The target was a YlxR domain-containing protein, possibly just one domain of it. Its binding site combined an acidic C-terminal helix, which exposed a methionine among its carboxylates, with a short neighboring strand.

Target sequence: MILKKVKKVPQRKCIACQDRDSKKELIRIVKNKEGKIFLDPTGRANGRGAYVCKSSECLKKAIKSKALNKAFKIDVPDEVYDNLLMELEEYEK

The binder was a 115-residue nanobody, with this starting sequence: QLQLVESGGGLVQAGGSMRLSCAASRNIDNFIMGWHRQAPGKQRELVAKILKGTTRYADSVKGRFTISRDNTKNTVYLQMNSLKVEDTAVYYCAAFEYRENEYYWGQGTQVTVSS

Residues are numbered sequentially along each chain, not by an antibody scheme. The structures and binding effects described here, however plausible, were computed and not measured.

At the start, the binder's CDR2 lay against the helix. Its Lys49 and Arg56 paired with target carboxylates and joined Leu51, Thr54 and CDR1's Ile32 around target Met86. CDR3 reached from the helix to target Lys36 and Phe38 on the strand. Each round made one or two substitutions in the reference, meaning the best design so far.

## Round 1: Leu51Tyr

For Leu51Tyr, the model expected binding to hold. In CDR2, the leucine rested against target Met86, Glu87 and Glu90, and tyrosine covered the same residues. There appeared to be room for a ring, but its extra bulk and hydroxyl found no new partner. Leucine stayed.

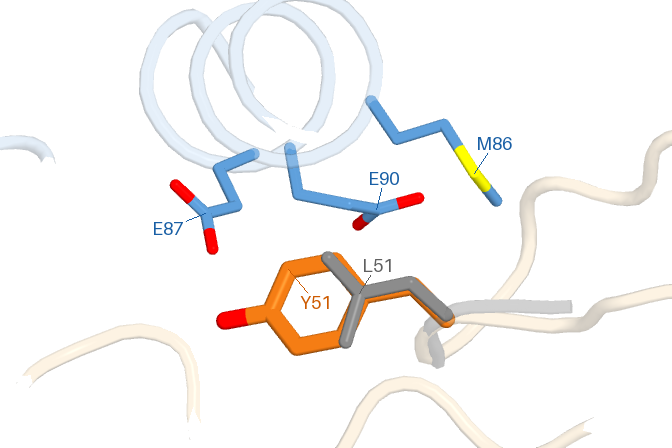
Leu51Tyr beside target Met86, Glu87 and Glu90, with the old side chain in gray, the new one in orange and target residues in blue. These views use one predicted model apiece and draw its polar contacts as dashes; the text goes by what most predictions agree on, which may be fewer bonds.

## Round 2: Lys52Gly

With Lys52Gly, predicted target engagement was comparable to the reference. This CDR2 lysine lay against target Glu90 without forming a salt bridge, and glycine only grazed that residue. The side chain therefore seemed to contribute little, despite the opposite charge nearby. The reference was unchanged.

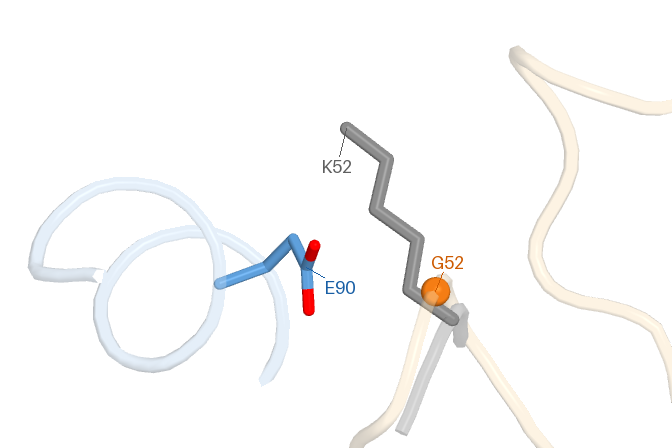
Lys52Gly beside target Glu90.

## Round 3: Lys49Phe + Arg56Trp

Next came Lys49Phe + Arg56Trp, and predicted affinity worsened sharply. Binder Lys49 had formed a salt bridge with target Asp82 and a hydrogen bond with Asn83, while binder Arg56 bridged to Asp82 and Glu89. Both CDR2 residues also touched target Met86.

The variant could not be placed reliably, so its contacts were unknown. Removing two positive charges that faced an acidic helix was a likely cause, though this round could not apportion the damage. Both substitutions were dropped.

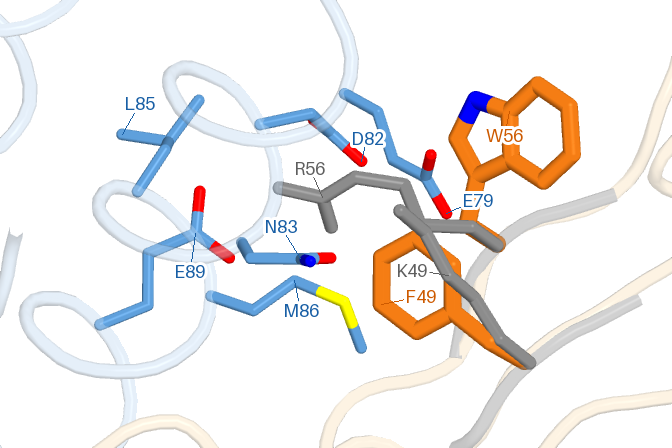
Lys49Phe + Arg56Trp laid onto the earlier design's pose, near target Asp82, Asn83, Met86 and Glu89.

## Round 4: Asn101Ala

The thing to know about Asn101Ala is that it strengthened the modelled interaction. This CDR3 position leaned on target Lys36 both before and after, so the contacts did not explain the gain. Possibly a small side chain fitted more easily than an amide that made no hydrogen bond to the target. Ala101 entered the reference.

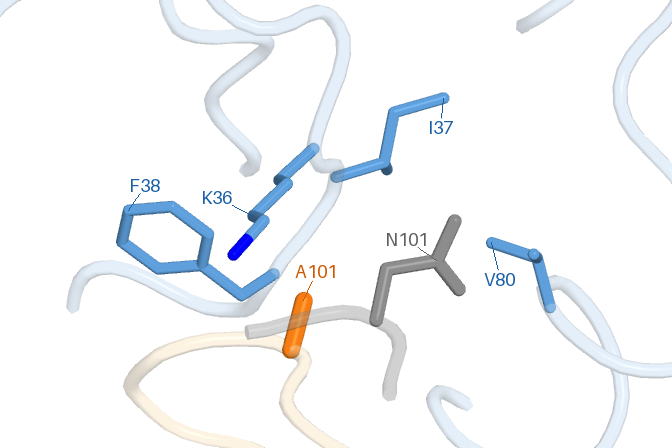
Asn101Ala beside target Lys36, Ile37, Phe38 and Val80.

## Round 5: Gly53Thr

For Gly53Thr, the model expected binding to rise. In the reference, this CDR2 glycine only brushed target Glu90 and Lys93, at the end of the helix. Threonine hydrogen-bonded to both and made a backbone hydrogen bond to Glu90 as well. A hydroxyl can donate and accept hydrogen bonds, which probably suited these polar neighbors.

In CDR3, binder Arg99 also gained contact with target Pro41, a salt bridge to Glu87 and a hydrogen bond to Tyr91, so the benefit may not have been wholly local. Thr53 was carried forward.

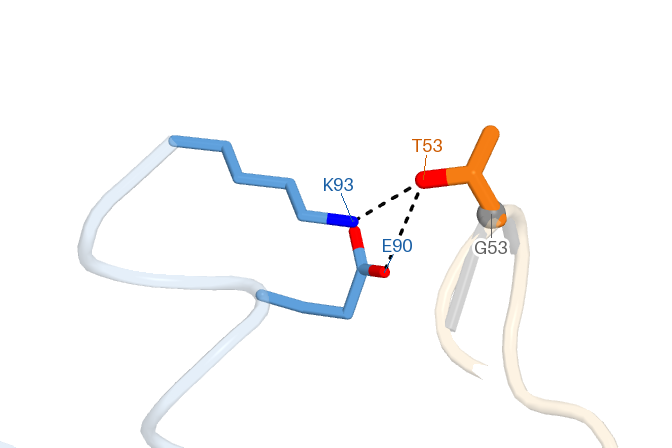
Gly53Thr beside target Glu90 and Lys93.

## Round 6: Phe96Tyr + Tyr98Thr

With Phe96Tyr + Tyr98Thr, computed target engagement improved on the reference. One CDR3 substitution added a hydroxyl to a ring, and the other exchanged a ring for a small polar side chain. Position 96 still lay against target Asn83, and position 98 against target Glu87. The contacts thus offered no explanation, and neither substitution could be credited alone. Both joined the reference.

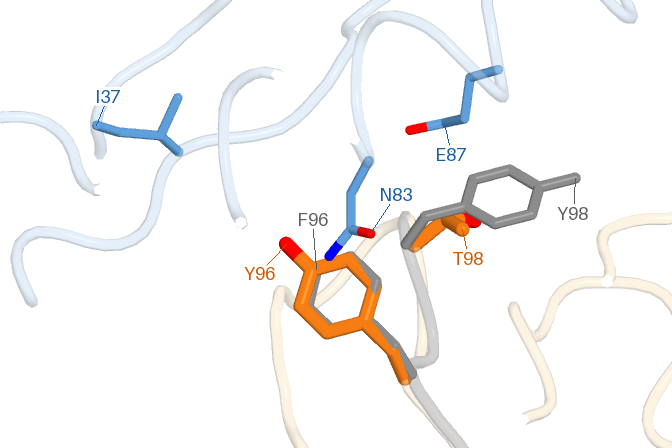
Phe96Tyr + Tyr98Thr beside target Ile37, Asn83 and Glu87.

## Round 7: Lys49Phe

Lys49Phe was tried alone, and predicted affinity fell steeply. Phenylalanine kept the contact with target Met86 but lost the salt bridge to Asp82 and the hydrogen bond to Asn83. Binder Arg99 also lost its bridge to target Glu87.

One half of the round 3 pair was therefore enough for a large loss. Nonpolar contact apparently could not replace the lysine's charged tip, and Lys49 stayed.

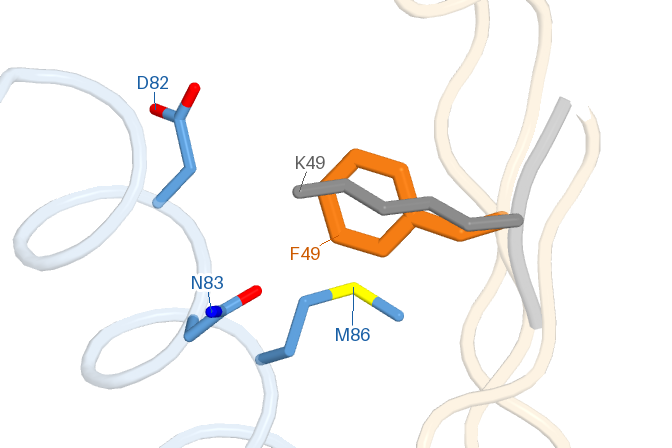
Lys49Phe beside target Asp82, Asn83 and Met86.

## Round 8: Tyr96Gln + Arg99Phe

The point about Tyr96Gln + Arg99Phe is that it weakened the predicted interaction. Gln96 replaced ring packing on target Asn83 with a hydrogen bond. Phe99 gave up the salt bridge to target Glu87, but touched Leu39, Pro41, Glu87 and Tyr91 and made a backbone hydrogen bond to Glu87.

Meanwhile, binder Thr53 lost its hydrogen bonds to target Glu90, and binder Leu51 lost touch with Glu87. The new CDR3 contacts may have come at CDR2's expense, although the two substitutions' effects could not be separated. Neither was kept.

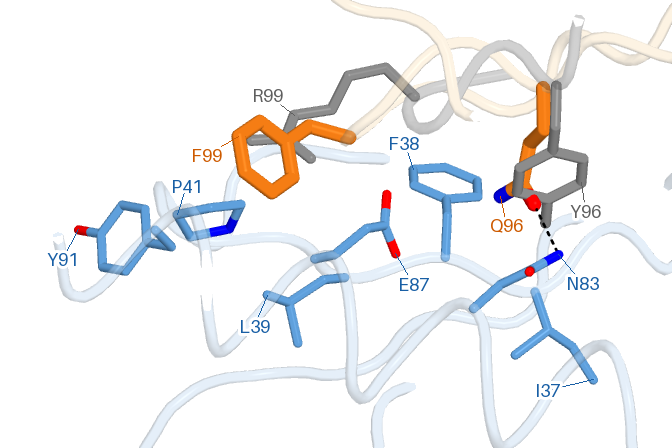
Tyr96Gln + Arg99Phe among target Leu39, Pro41, Asn83, Glu87 and Tyr91.

## Round 9: Arg56Leu + Glu102Arg

For Arg56Leu + Glu102Arg, the model expected binding to fall. Leu56 still touched target Met86 but could not make arginine's salt bridges to Asp82 and Glu89. In CDR3, Glu102 had paired with target Lys36, whereas Arg102, now sharing that lysine's charge, found no stable partner.

Binder Lys49 and Arg99 lost their salt bridges too, and Arg99 shifted from target Pro41 to Phe38. Broken charge pairing probably explained the decline, with each substitution's share unknown. The reference stood.

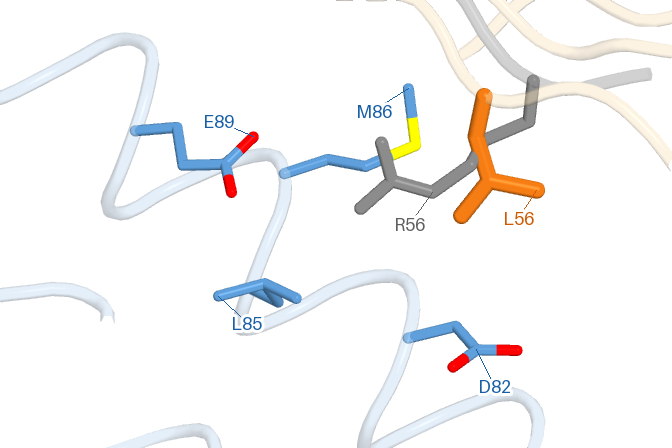
Arg56Leu beside target Asp82, Leu85, Met86 and Glu89.

## Round 10: Arg99Asn

Arg99Asn left predicted target engagement about level with the reference. Arginine had touched target Pro41 and bridged to Glu87, while the shorter asparagine merely skimmed Phe38 and Leu39. That salt bridge seemed dispensable, perhaps because a long, flexible side chain pays to be held still and partly stripped of water. Arg99 remained.

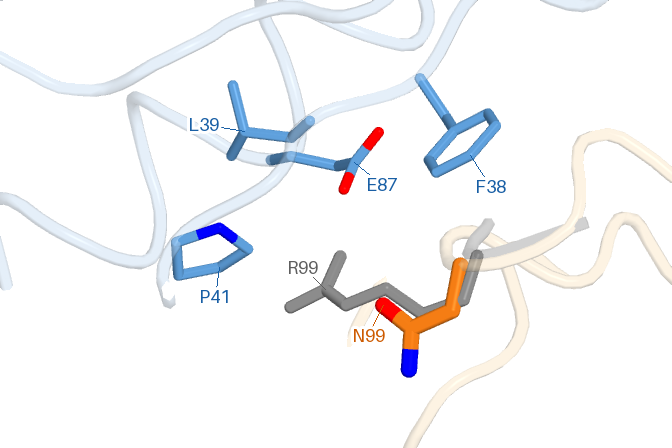
Arg99Asn beside target Phe38, Leu39, Pro41 and Glu87.

## Round 11: Tyr103Lys

Tyr103Lys followed, and computed affinity was maintained. The CDR3 tyrosine lay against target Glu79 and hydrogen-bonded to it, whereas lysine formed a salt bridge with the same carboxylate. The two ways of engaging it appeared roughly equivalent, so Tyr103 stayed.

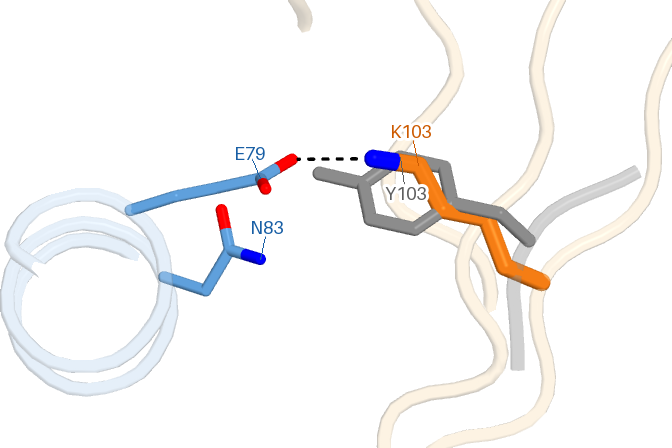
Tyr103Lys beside target Glu79 and Asn83.

## Round 12: Leu51Val

The thing to know about Leu51Val is that it weakened the modelled interaction. Valine, one carbon smaller, still reached target Met86 but no longer touched Glu87 or Glu90. Taken with the tolerated tyrosine of round 1, this suggested that position 51 needed enough length to span that stretch of helix. Leucine was retained.

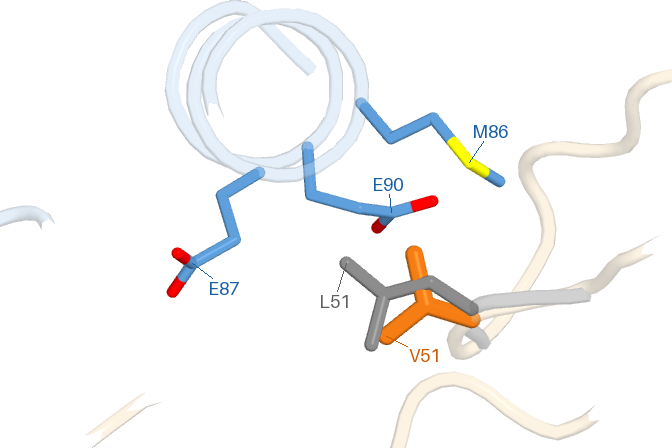
Leu51Val beside target Met86, Glu87 and Glu90.

## Round 13: Lys52Arg

For Lys52Arg, binding was expected to hold. Arginine rested on target Glu90 as lysine had, again without a salt bridge. Since glycine had also made little difference, position 52 appeared to depend on neither size nor charge. The reference kept its lysine.

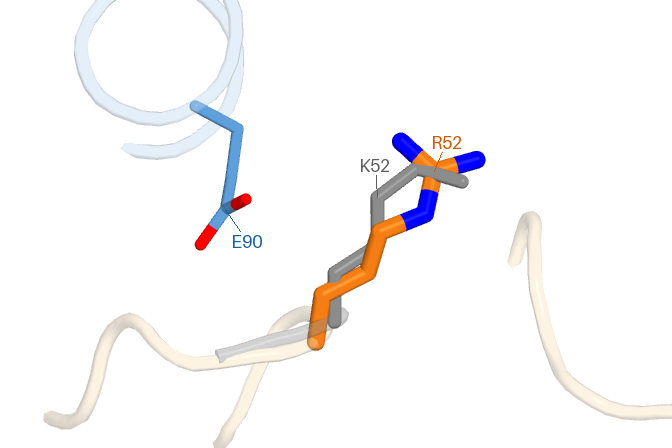
Lys52Arg beside target Glu90.

## Round 14: Thr53Ser

After Thr53Ser, modelled target engagement was similar to that of the reference. Serine preserved the hydrogen bonds to target Glu90 and Lys93, including the backbone bond to Glu90. This pointed to the hydroxyl, more than threonine's methyl group, as the useful feature in round 5. Thr53 stayed.

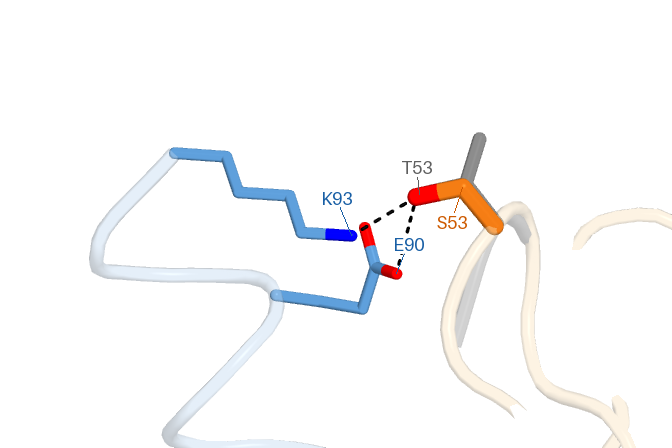
Thr53Ser beside target Glu90 and Lys93.

## Round 15: Arg99Met + Ala101Gly

Arg99Met + Ala101Gly came next, and predicted affinity held steady. Met99 kept contact with target Pro41 without the bridge to Glu87, and Gly101 only grazed target Lys36, Ile37 and Phe38.

Elsewhere, hydrogen bonds appeared from binder His36 to target Glu79 and from binder Tyr96 to the backbone of target Ile37, while binder Tyr103 lost its packing against Glu79. Small gains and losses may have cancelled. Neither substitution was adopted.

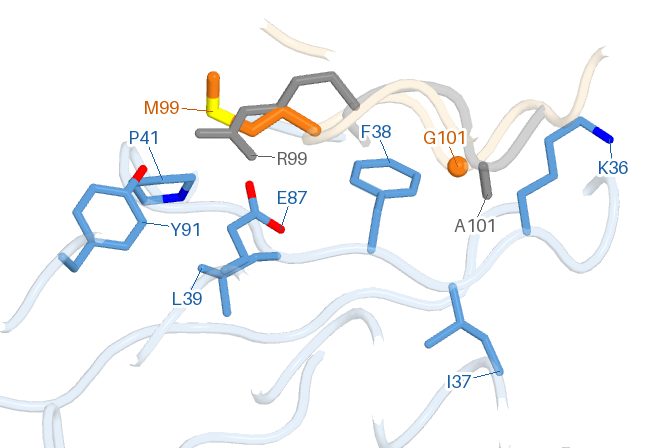
Arg99Met + Ala101Gly among target Lys36, Ile37, Phe38, Pro41 and Glu87.

## Round 16: Tyr96His

The point about Tyr96His is that it weakened the computed interaction. Tyrosine had rested on target Asn83, but histidine made no lasting contact. Binder Arg99 also lost its hold on target Pro41 and Glu87, and binder Glu102 its bridge to target Lys36. A larger, less polar ring, as in tyrosine or phenylalanine, may have helped seat CDR3 as a whole. Tyr96 was retained.

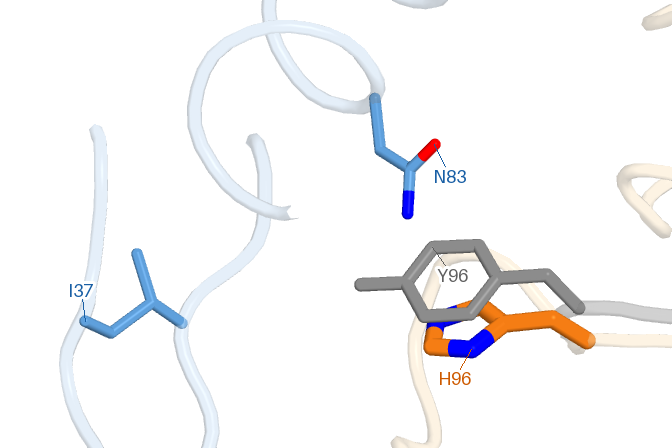
Tyr96His beside target Ile37 and Asn83.

## The resulting design and the target's preferences

The best design came from round 6 and carried Gly53Thr + Phe96Tyr + Tyr98Thr + Asn101Ala. It was predicted to bind far better than the starting nanobody, with moderate confidence in the modelled interface.

Final sequence: QLQLVESGGGLVQAGGSMRLSCAASRNIDNFIMGWHRQAPGKQRELVAKILKTTTRYADSVKGRFTISRDNTKNTVYLQMNSLKVEDTAVYYCAAYETREAEYYWGQGTQVTVSS

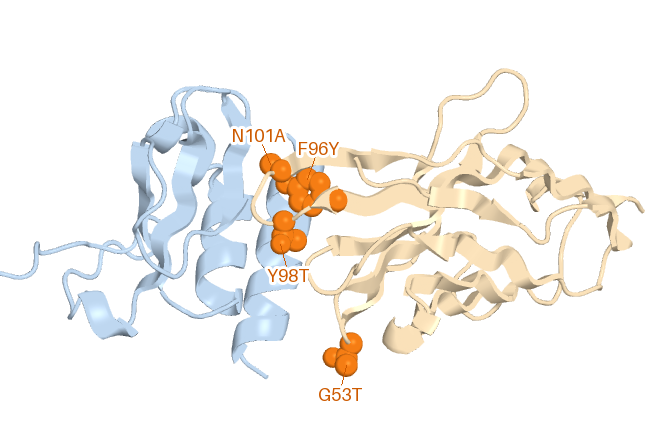
The whole final complex, with the target in pale blue, the binder in pale orange and side chains that differ from the start as orange spheres.

The predictions favored a binder that surrounded target Met86 while pairing with the polar residues around it. In CDR2, the clearest preference was lysine at 49, facing target Asp82 and Asn83. Position 51 called for leucine's reach or more, and position 53 for a small hydroxyl side chain beside target Glu90 and Lys93.

In CDR3, they favored a six-membered aromatic ring at 96 against target Asn83 and a small residue at 101 beside target Lys36. Threonine at 98 was supported only together with Tyr96. The salt bridges of binder Arg56 and Glu102 also looked worth keeping, though neither residue was changed alone. Positions 52, 99 and 103 were more forgiving.

The changes to avoid, by these predictions, were trading the charges that faced target Asp82 for hydrophobic bulk, shortening position 51, putting a smaller polar residue at 96, and adding CDR3 contacts at the cost of CDR2's hold on the helix.